Mutating a Minibinder Against the StcE Beta-Sandwich Domain

A beta sheet offers a binder little to wrap around. This site, on the beta-sandwich domain of a metalloprotease StcE protein from Enterobacterales, mixed aromatic and aliphatic side chains with polar loops and charges. A binder had to cover the nonpolar surface while leaving partners for any polar groups it buried.

Target: MKDINENFIKLEFTNGKDITKEQLNDTLENGNFIYIDLFDGHWVKNIYIPDEVPFSGGVIDIVSKAMYKTTIHVYDEQYVISKGEELVILGSPTKEWTVVVPKS

Starting binder: STEEQKERAIEKIKRVAKEGKPIELTIFLDPEGDPNYVDFEINGEPYYVTNKQFIEVLRVIIKEVAEAKKKNGKISLRVVVKN

Computed backbone of the complex, before any changes:
């Protein structure tokens, strides 16, 4: 297990290549707070949240500044974010990934 | 008020970061709790805020972690999410 003092990870990914469950599972092995920064030229159409939550829990924070929409897949549910929007996903070892929904 | 709690959480985060200590974020997920609010701690101090306010707190944490890494490379974020 990696040093717990480095829990924060700004995710590296390829523009236009969907972020997969496997990629996020691999990332969660190294830290449990993942920050995904989407902007033009550094954007993906789909992000797939893994099925399992790490034993210390996790936070996945997705922020969009991109002109095109991104769909975040959490189990069988889909959340679409547009430019200026953010999605925060929290998980604990005894509770599945849950999306934090701000009131509009 | 939750706005005052948000402001105190932000002040706590900035103080912890200034002291060069790890920011310790603990989030409590209660399936019977109000889904519009977040119950969390920063370095052992408890806060209860709306979802929107919590997102604002997270933005501050990310900013402080990024800035501290630039200056000294030693500050980190410890995260636990539990029931």
């Amino acid at each position: 297990m990696k040093d717990i003092n480095e829990n924060f990870i700004k995710l590296e990914f390829t523009n236009g290549k969907d972020i997969t469950k496997e990629q996020l599972n691999d990332t969660l092995e190294n830290g449990n707070f993942i920050y995904i920064d989407l902007f033009d030229g550094h954007w993906v159409k789909n992000i797939y949240i893994p099925d399992e939550v790490p034993f210390s829990g996790g936070v996945i924070d997705i922020v969009s500044k991109a002109m095109y929409k991104t769909t975040i897949h959490v189990y069988d549910e889909q959340y679409v974010i547009s430019k200026g929007e953010e999605l925060v996903i929290l998980g604990s070892p005894t509770k599945e990934w849950t999306v934090v929904v701000p009131k509009s | 008020s939750t706005e005052e709690q948000k402001e105190r959480a932000i002040e706590k985060i900035k103080r912890v970061a200034k002291e060069g200590k790890p920011i310790e974020l603990t989030i409590f997920l209660d399936p019977e709790g109000d889904p519009n609010y977040v119950d969390f701690e920063i370095n052992g101090e408890p806060y209860y805020v709306t979802n929107k306010q919590f997102i604002e707190v997270l933005r501050v944490i990310i900013k402080e972690v990024a800035e501290a890494k630039k200056k000294n490379g030693k500050i980190s974020l410890r995260v636990v999410v539990k029931n």

All structures and binding effects here were computed, and none was measured. Each design mutated the parent sequence, the best binder so far, and was compared with it.

1. The first design was p.Asn51His/p.Arg59Glu. In helix 2, Asn51 had touched target Val100 and hydrogen-bonded to the Val101 backbone, while Arg59 formed a salt bridge with target Glu86. Computed binding went down sharply, and no reliable complex emerged. Placing one carboxylate opposite another was a plausible cause, though His51 may have contributed.

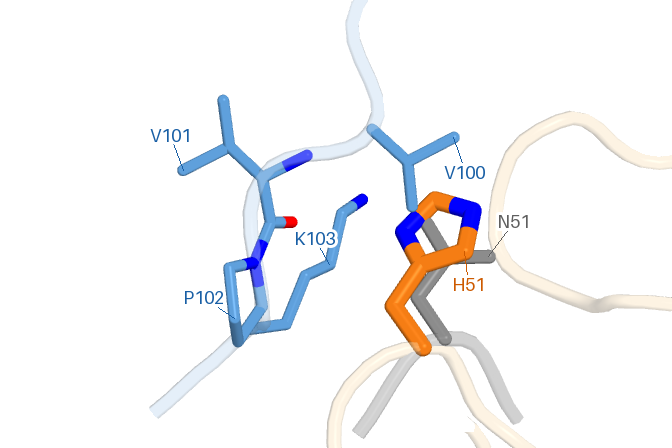
The p.Asn51His site near target Val100, Val101 and Pro102, with the old side chain gray, the new orange and target residues blue. Each close-up shows one of several predicted models, with close polar atoms joined by dashes; a bond that most other predictions lack is treated as absent in the text.

2. In p.Lys52Leu/p.Asn83His, Lys52 had grazed target Pro102, and the terminal Asn83 had hydrogen-bonded to target Thr94. Predicted affinity decreased. Leu52 rested against Pro102 and His83 still bonded to Thr94, so the contacts left the decline unexplained.

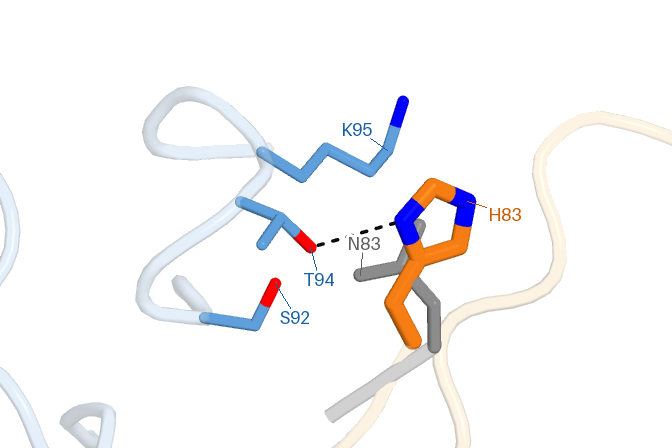
The p.Asn83His site with target Ser92, Thr94 and Lys95.

3. Next, p.Pro35Asn/p.Ile62Val changed a loop proline without lasting target contact and a helix 2 isoleucine lying against target Phe8, Phe33 and Tyr35. The modelled interface improved, and this became the parent sequence. Val62 kept those aromatic neighbors, binder Ile55 reached target Val100, and Asn35 stayed clear. A smaller side chain may have seated the helix better, or the loop may have relaxed.

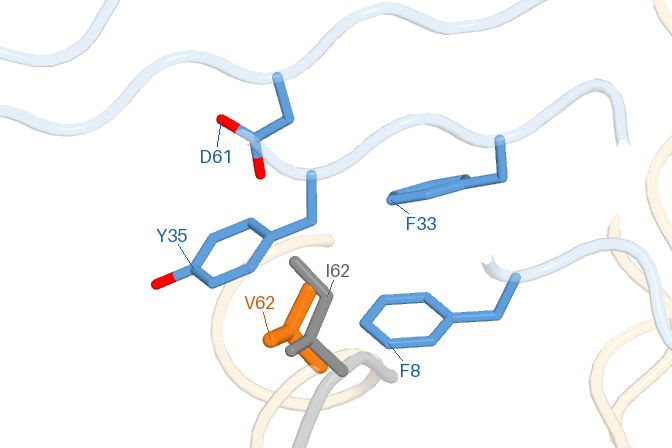
The p.Ile62Val site with target Phe8, Phe33 and Tyr35.

4. The pair p.Asn51Ala/p.Ser76Glu removed the amide bonded to target Val101 and a loop serine touching target Glu6. Computed binding held level, and the parent stayed. Both replacements only brushed the target. Binder Val79 lost its bond to target Asn7, but new bonds from binder Pro31 and Asn35 may have compensated.

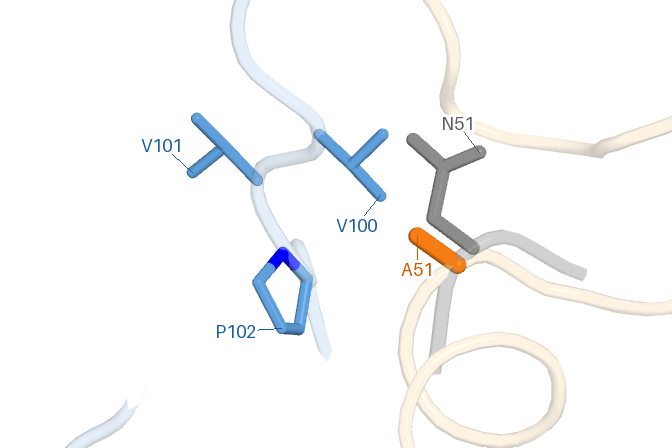
The p.Asn51Ala site with target Val100, Val101 and Pro102.

5. With p.Asn51Glu/p.Phe54Leu, the same amide changed alongside a helix 2 ring resting on target Leu90. The design was less likely to bind, by the model. Glu51 touched only Val100, and Leu54 scarcely reached Leu90. Thinner nonpolar cover or the added charge could have been responsible.

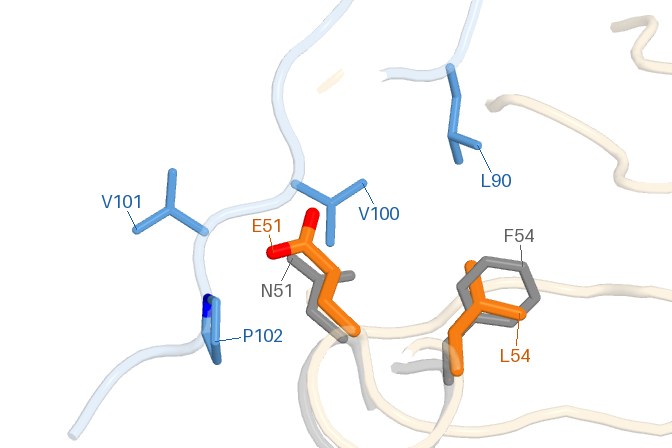
The p.Asn51Glu/p.Phe54Leu sites with target Leu90, Val100 and Val101.

6. Design p.Arg59Asn/p.Val79Trp replaced the salt-bridging arginine and a strand 4 valine that touched target Phe33 and made backbone bonds to target Asn7 and Asn32. Predicted affinity decreased steeply. Asn59 hydrogen-bonded to Glu86, but the binder shifted, with Trp79 lying over target Gly57, Gly58 and Leu90. The indole was probably too large for valine's place.

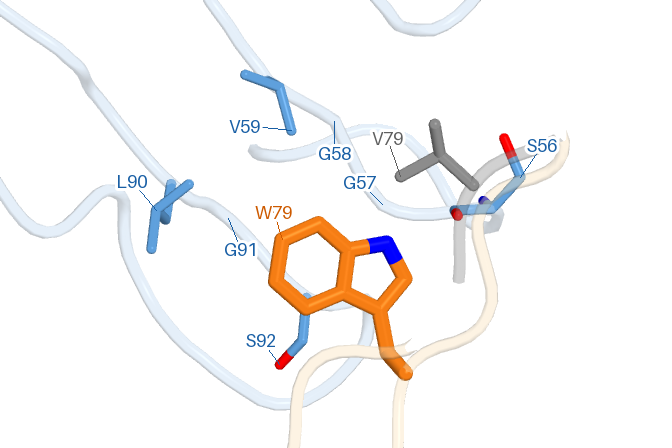
The p.Val79Trp site with target Gly57, Gly58 and Leu90, the parent overlaid on the new pose.

7. Before p.Asp30Glu/p.Val81Tyr, loop residue Asp30 had skimmed target Lys95. Val81, in strand 4, had paired backbones with target Ser56 and covered Gly57, Gly58, Gly91 and Ser92. The modelled interface deteriorated greatly. The binder moved, Glu30 made no lasting contact, Tyr81 touched Lys95, and Val79 lost its backbone bonds. The glycine-rich surface apparently lay too close to admit a ring.

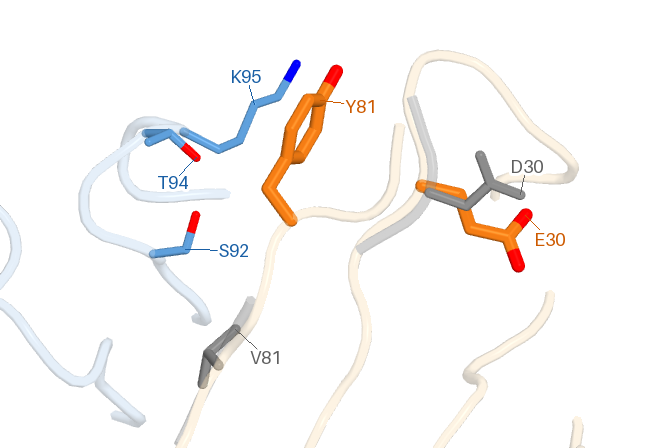
The p.Asp30Glu/p.Val81Tyr sites with target Ser92, Thr94 and Lys95, the parent overlaid on the new pose.

8. In p.Pro31Asp/p.Leu77Tyr, Pro31 had lightly touched target Lys95, while Leu77 of strand 4 had paired backbones with target Asn7 and lain against Phe8 and Phe33. Computed binding went far down. Asp31 gained a salt bridge to Lys95, but Tyr77 lay by target Gly58 and Val59. Losing the aromatic packing and strand pairing likely outweighed that gain.

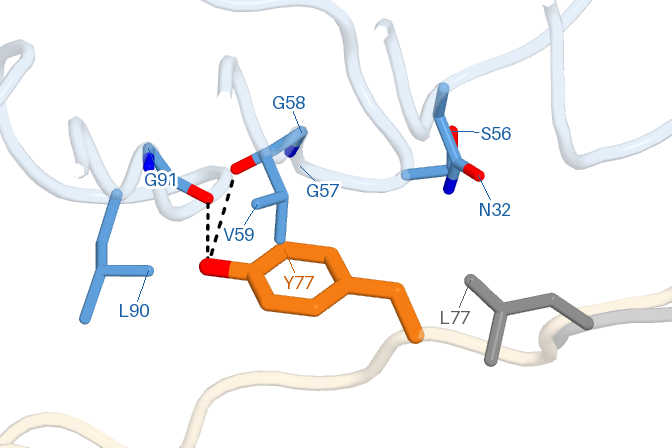
The p.Leu77Tyr site with target Gly57, Gly58 and Val59, the parent overlaid on the new pose.

9. The mutations p.Asn51Arg/p.Val79Ile revisited the amide beside target Val101 and the valine bonded to target Asn7 and Asn32. By the model, binding became much less likely, with no dependable placement. An extra carbon might have crowded the strand, or arginine might have disturbed the helix contact.

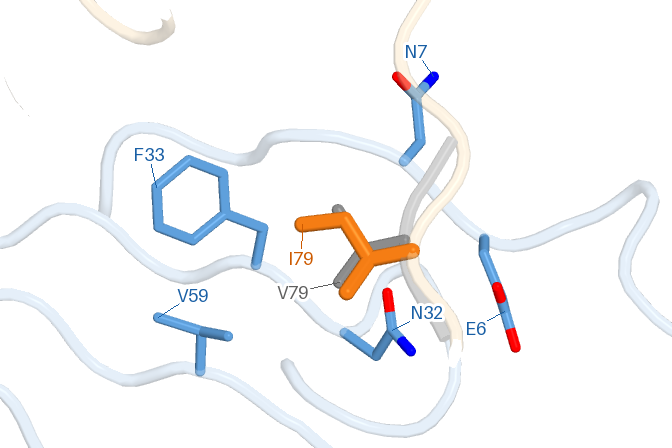
The p.Val79Ile site with target Asn7, Asn32 and Phe33.

10. Both residues changed in p.Val62Leu/p.Leu77Tyr had rested on target Phe8 and Phe33. Predicted affinity decreased drastically, and the binding position was uncertain. Tyr77 had also appeared in design 8, making it the likelier cause, although Leu62 was never tested separately.

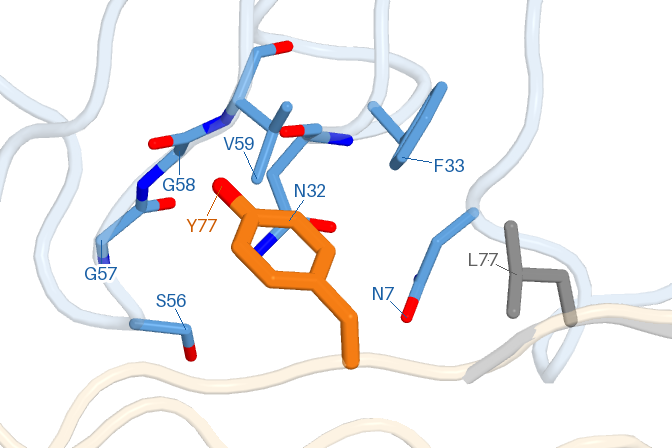
The p.Leu77Tyr site with target Asn7, Asn32 and Phe33, the variant overlaid on the parent's pose.

11. Design p.Ala66Leu/p.Ser76Glu altered a helix 2 alanine with no persistent contact and the serine beside target Glu6. Computed binding went up, giving a new parent sequence. Leu66 reached target Phe8 and Tyr35, whereas Glu76 hardly touched Glu6. Burying more aromatic surface was the likeliest benefit, though neither mutation was tested alone.

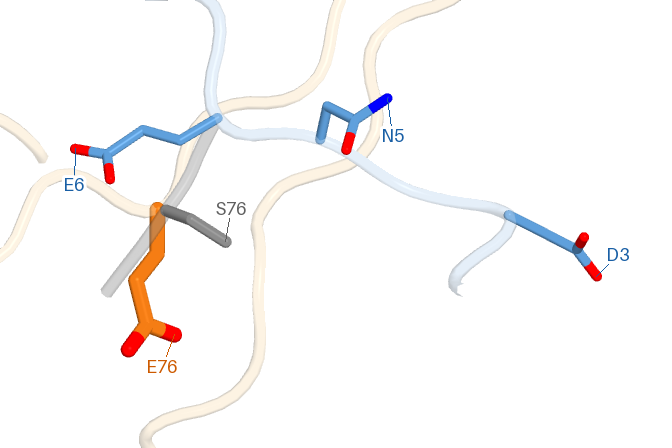
The p.Ser76Glu site with target Asp3, Asn5 and Glu6.

12. The loop pair p.Asp30Ser/p.Pro31Gln replaced residues that only brushed target Lys95. Predicted affinity was essentially unchanged, and the parent was retained. Both replacements remained marginal, suggesting a tolerant edge of the interface.

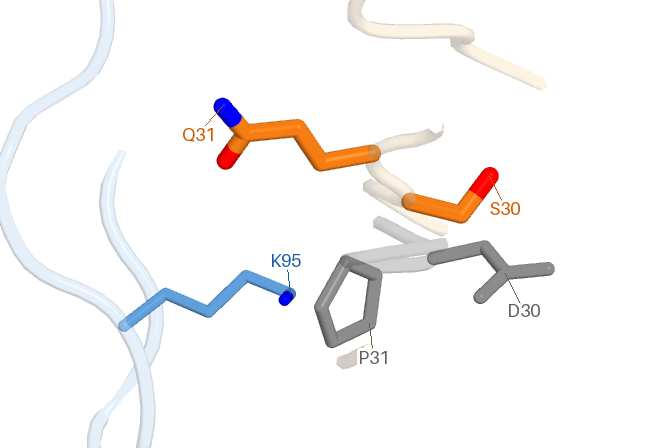
The p.Asp30Ser/p.Pro31Gln sites with target Lys95, the parent overlaid on the new pose.

13. In p.Asn36Asp/p.Leu58Phe, loop residue Asn36 had lacked stable contact, while Leu58 of helix 2 had sat against target Phe33 and Val88. The modelled interface deteriorated markedly. Asp36 bonded to the backbone of target Lys103, and Phe58 additionally reached target Val59 and Asp61, but binder Phe54 left Leu90. The larger ring may have wedged the helix out of position.

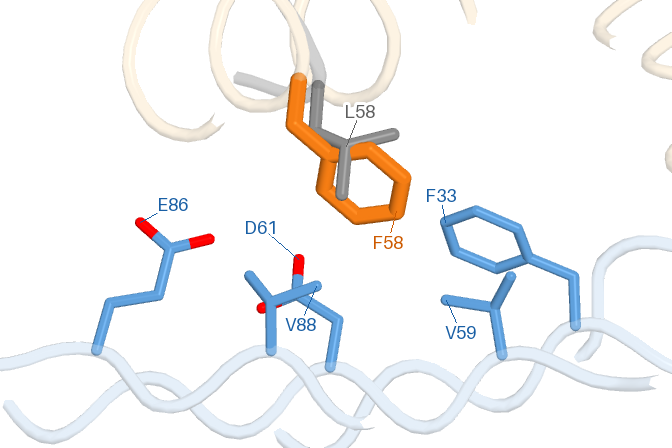
The p.Leu58Phe site with target Phe33, Val59, Asp61 and Val88.

14. Next came p.Ile75Val/p.Lys82Gln, at residues grazing target Glu6 and Ser92, respectively. Computed binding stayed about the same, as did the parent. Val75 met target Phe8 while binder Leu66 lost target Tyr35, perhaps an even trade, and Gln82 remained peripheral.

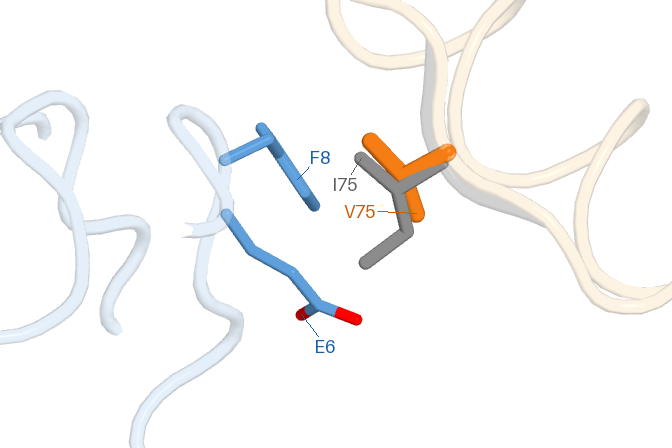
The p.Ile75Val site with target Glu6 and Phe8.

15. With p.Leu29Asp/p.Val65Asp, acids replaced a strand 1 leucine covering target Leu90, Gly91 and Lys95 and a helix 2 valine touching target Phe8. The design was far less likely to bind, by the model, and no convincing complex formed. Stripping water from carboxylates against nonpolar surface was presumably too costly.

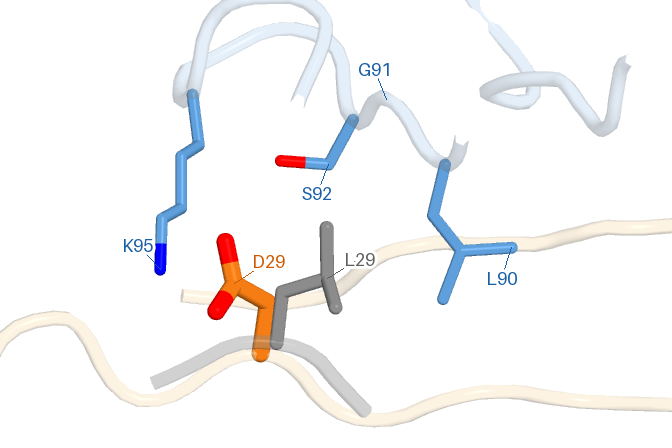
The p.Leu29Asp site with target Leu90, Gly91 and Lys95, the variant overlaid on the parent's pose.

16. Design p.Leu25Met/p.Ile75Met changed residues that scarcely reached target Phe33 and Glu6, respectively. The modelled interface was comparable, so the parent stood. Met25 still skimmed Phe33 and Met75 made no lasting contact, so little seemed to be at stake.

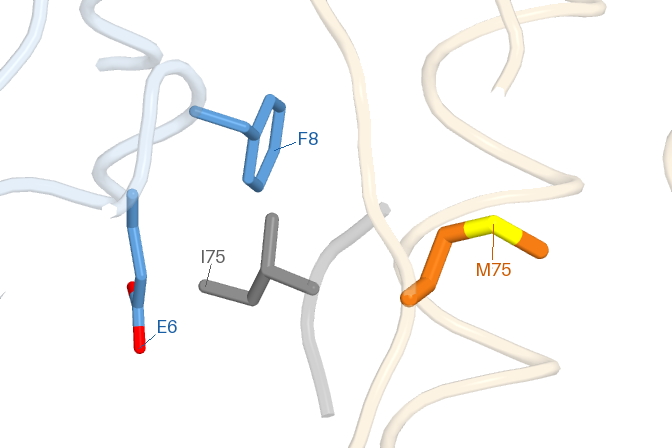
The p.Ile75Met site with target Glu6 and Phe8.

17. In p.Leu66Phe/p.Val80His, Leu66 had covered target Phe8 and Tyr35, and Val80 of strand 4 had brushed target Asn32 and Ser56. Predicted affinity decreased. Phe66 added target Lys10, but His80 made no stable contact and binder Leu77 lost its pairing with target Asn7. Either ring could have unsettled the strand.

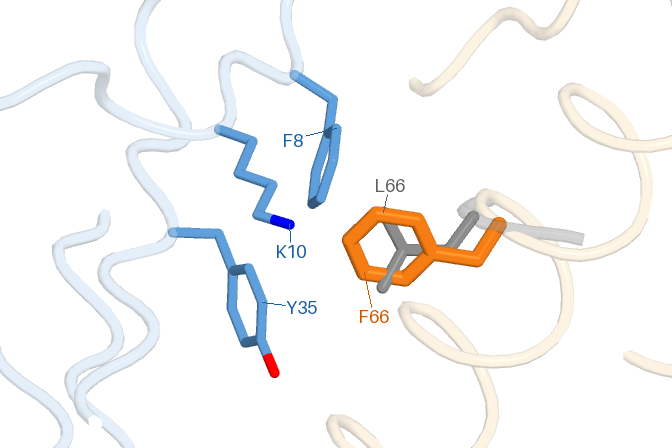
The p.Leu66Phe site with target Phe8, Lys10 and Tyr35.

18. The pair p.Lys52Met/p.Val81Gln replaced the lysine near target Pro102 and the valine paired with target Ser56. Computed binding went down. Met52 lay against Pro102 and Gln81 bonded to target Thr94, but the binder shifted and its Leu77 left target Asn7 and Phe8. Like tyrosine, glutamine seemed too long for position 81.

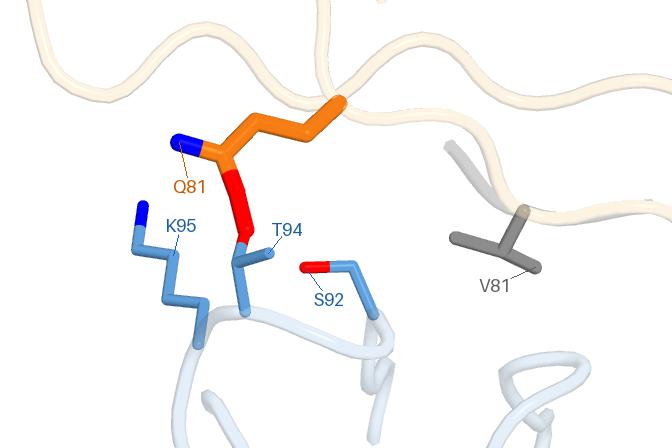
The p.Val81Gln site with target Ser92, Thr94 and Lys95, the parent overlaid on the new pose.

The best binder was design 11, carrying p.Pro35Asn/p.Ile62Val/p.Ala66Leu/p.Ser76Glu. Its interface was confidently modelled, and its predicted binding far exceeded that of the starting binder.

Final binder: STEEQKERAIEKIKRVAKEGKPIELTIFLDPEGDNNYVDFEINGEPYYVTNKQFIEVLRVIVKEVLEAKKKNGKIELRVVVKN

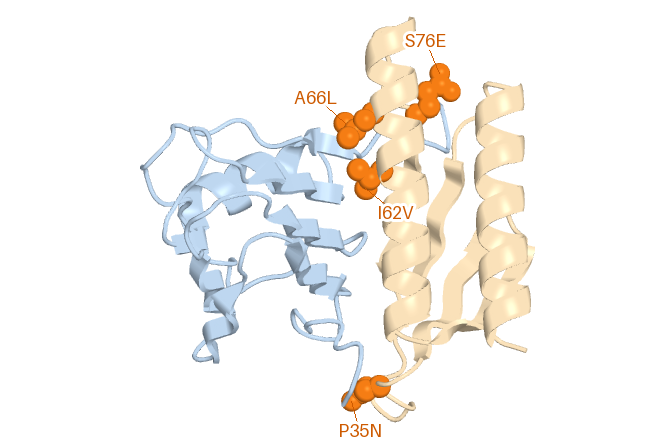
The final complex, with the target pale blue, the binder pale orange and mutated side chains as orange spheres.

Although mutations were only tested in pairs, the predictions favored aliphatic side chains of moderate size over the target's Phe8, Phe33 and Tyr35, supplied by binder Leu58, Val62, Val65, Leu66 and Leu77. They also favored nonpolar cover of target Leu90 by binder Ile27, Leu29 and Phe54, and keeping Arg59 opposite target Glu86. Leu77, Val79 and Val81 held the binder's strand against target Asn7, Asn32 and Ser56 through backbone bonds. Positions 25, 30, 31, 75 and 82 appeared tolerant. The changes to avoid, by the model, were added bulk at 58, 77, 79 or 81, acids facing nonpolar surface or Glu86, and extra peripheral contacts gained at the expense of strand pairing.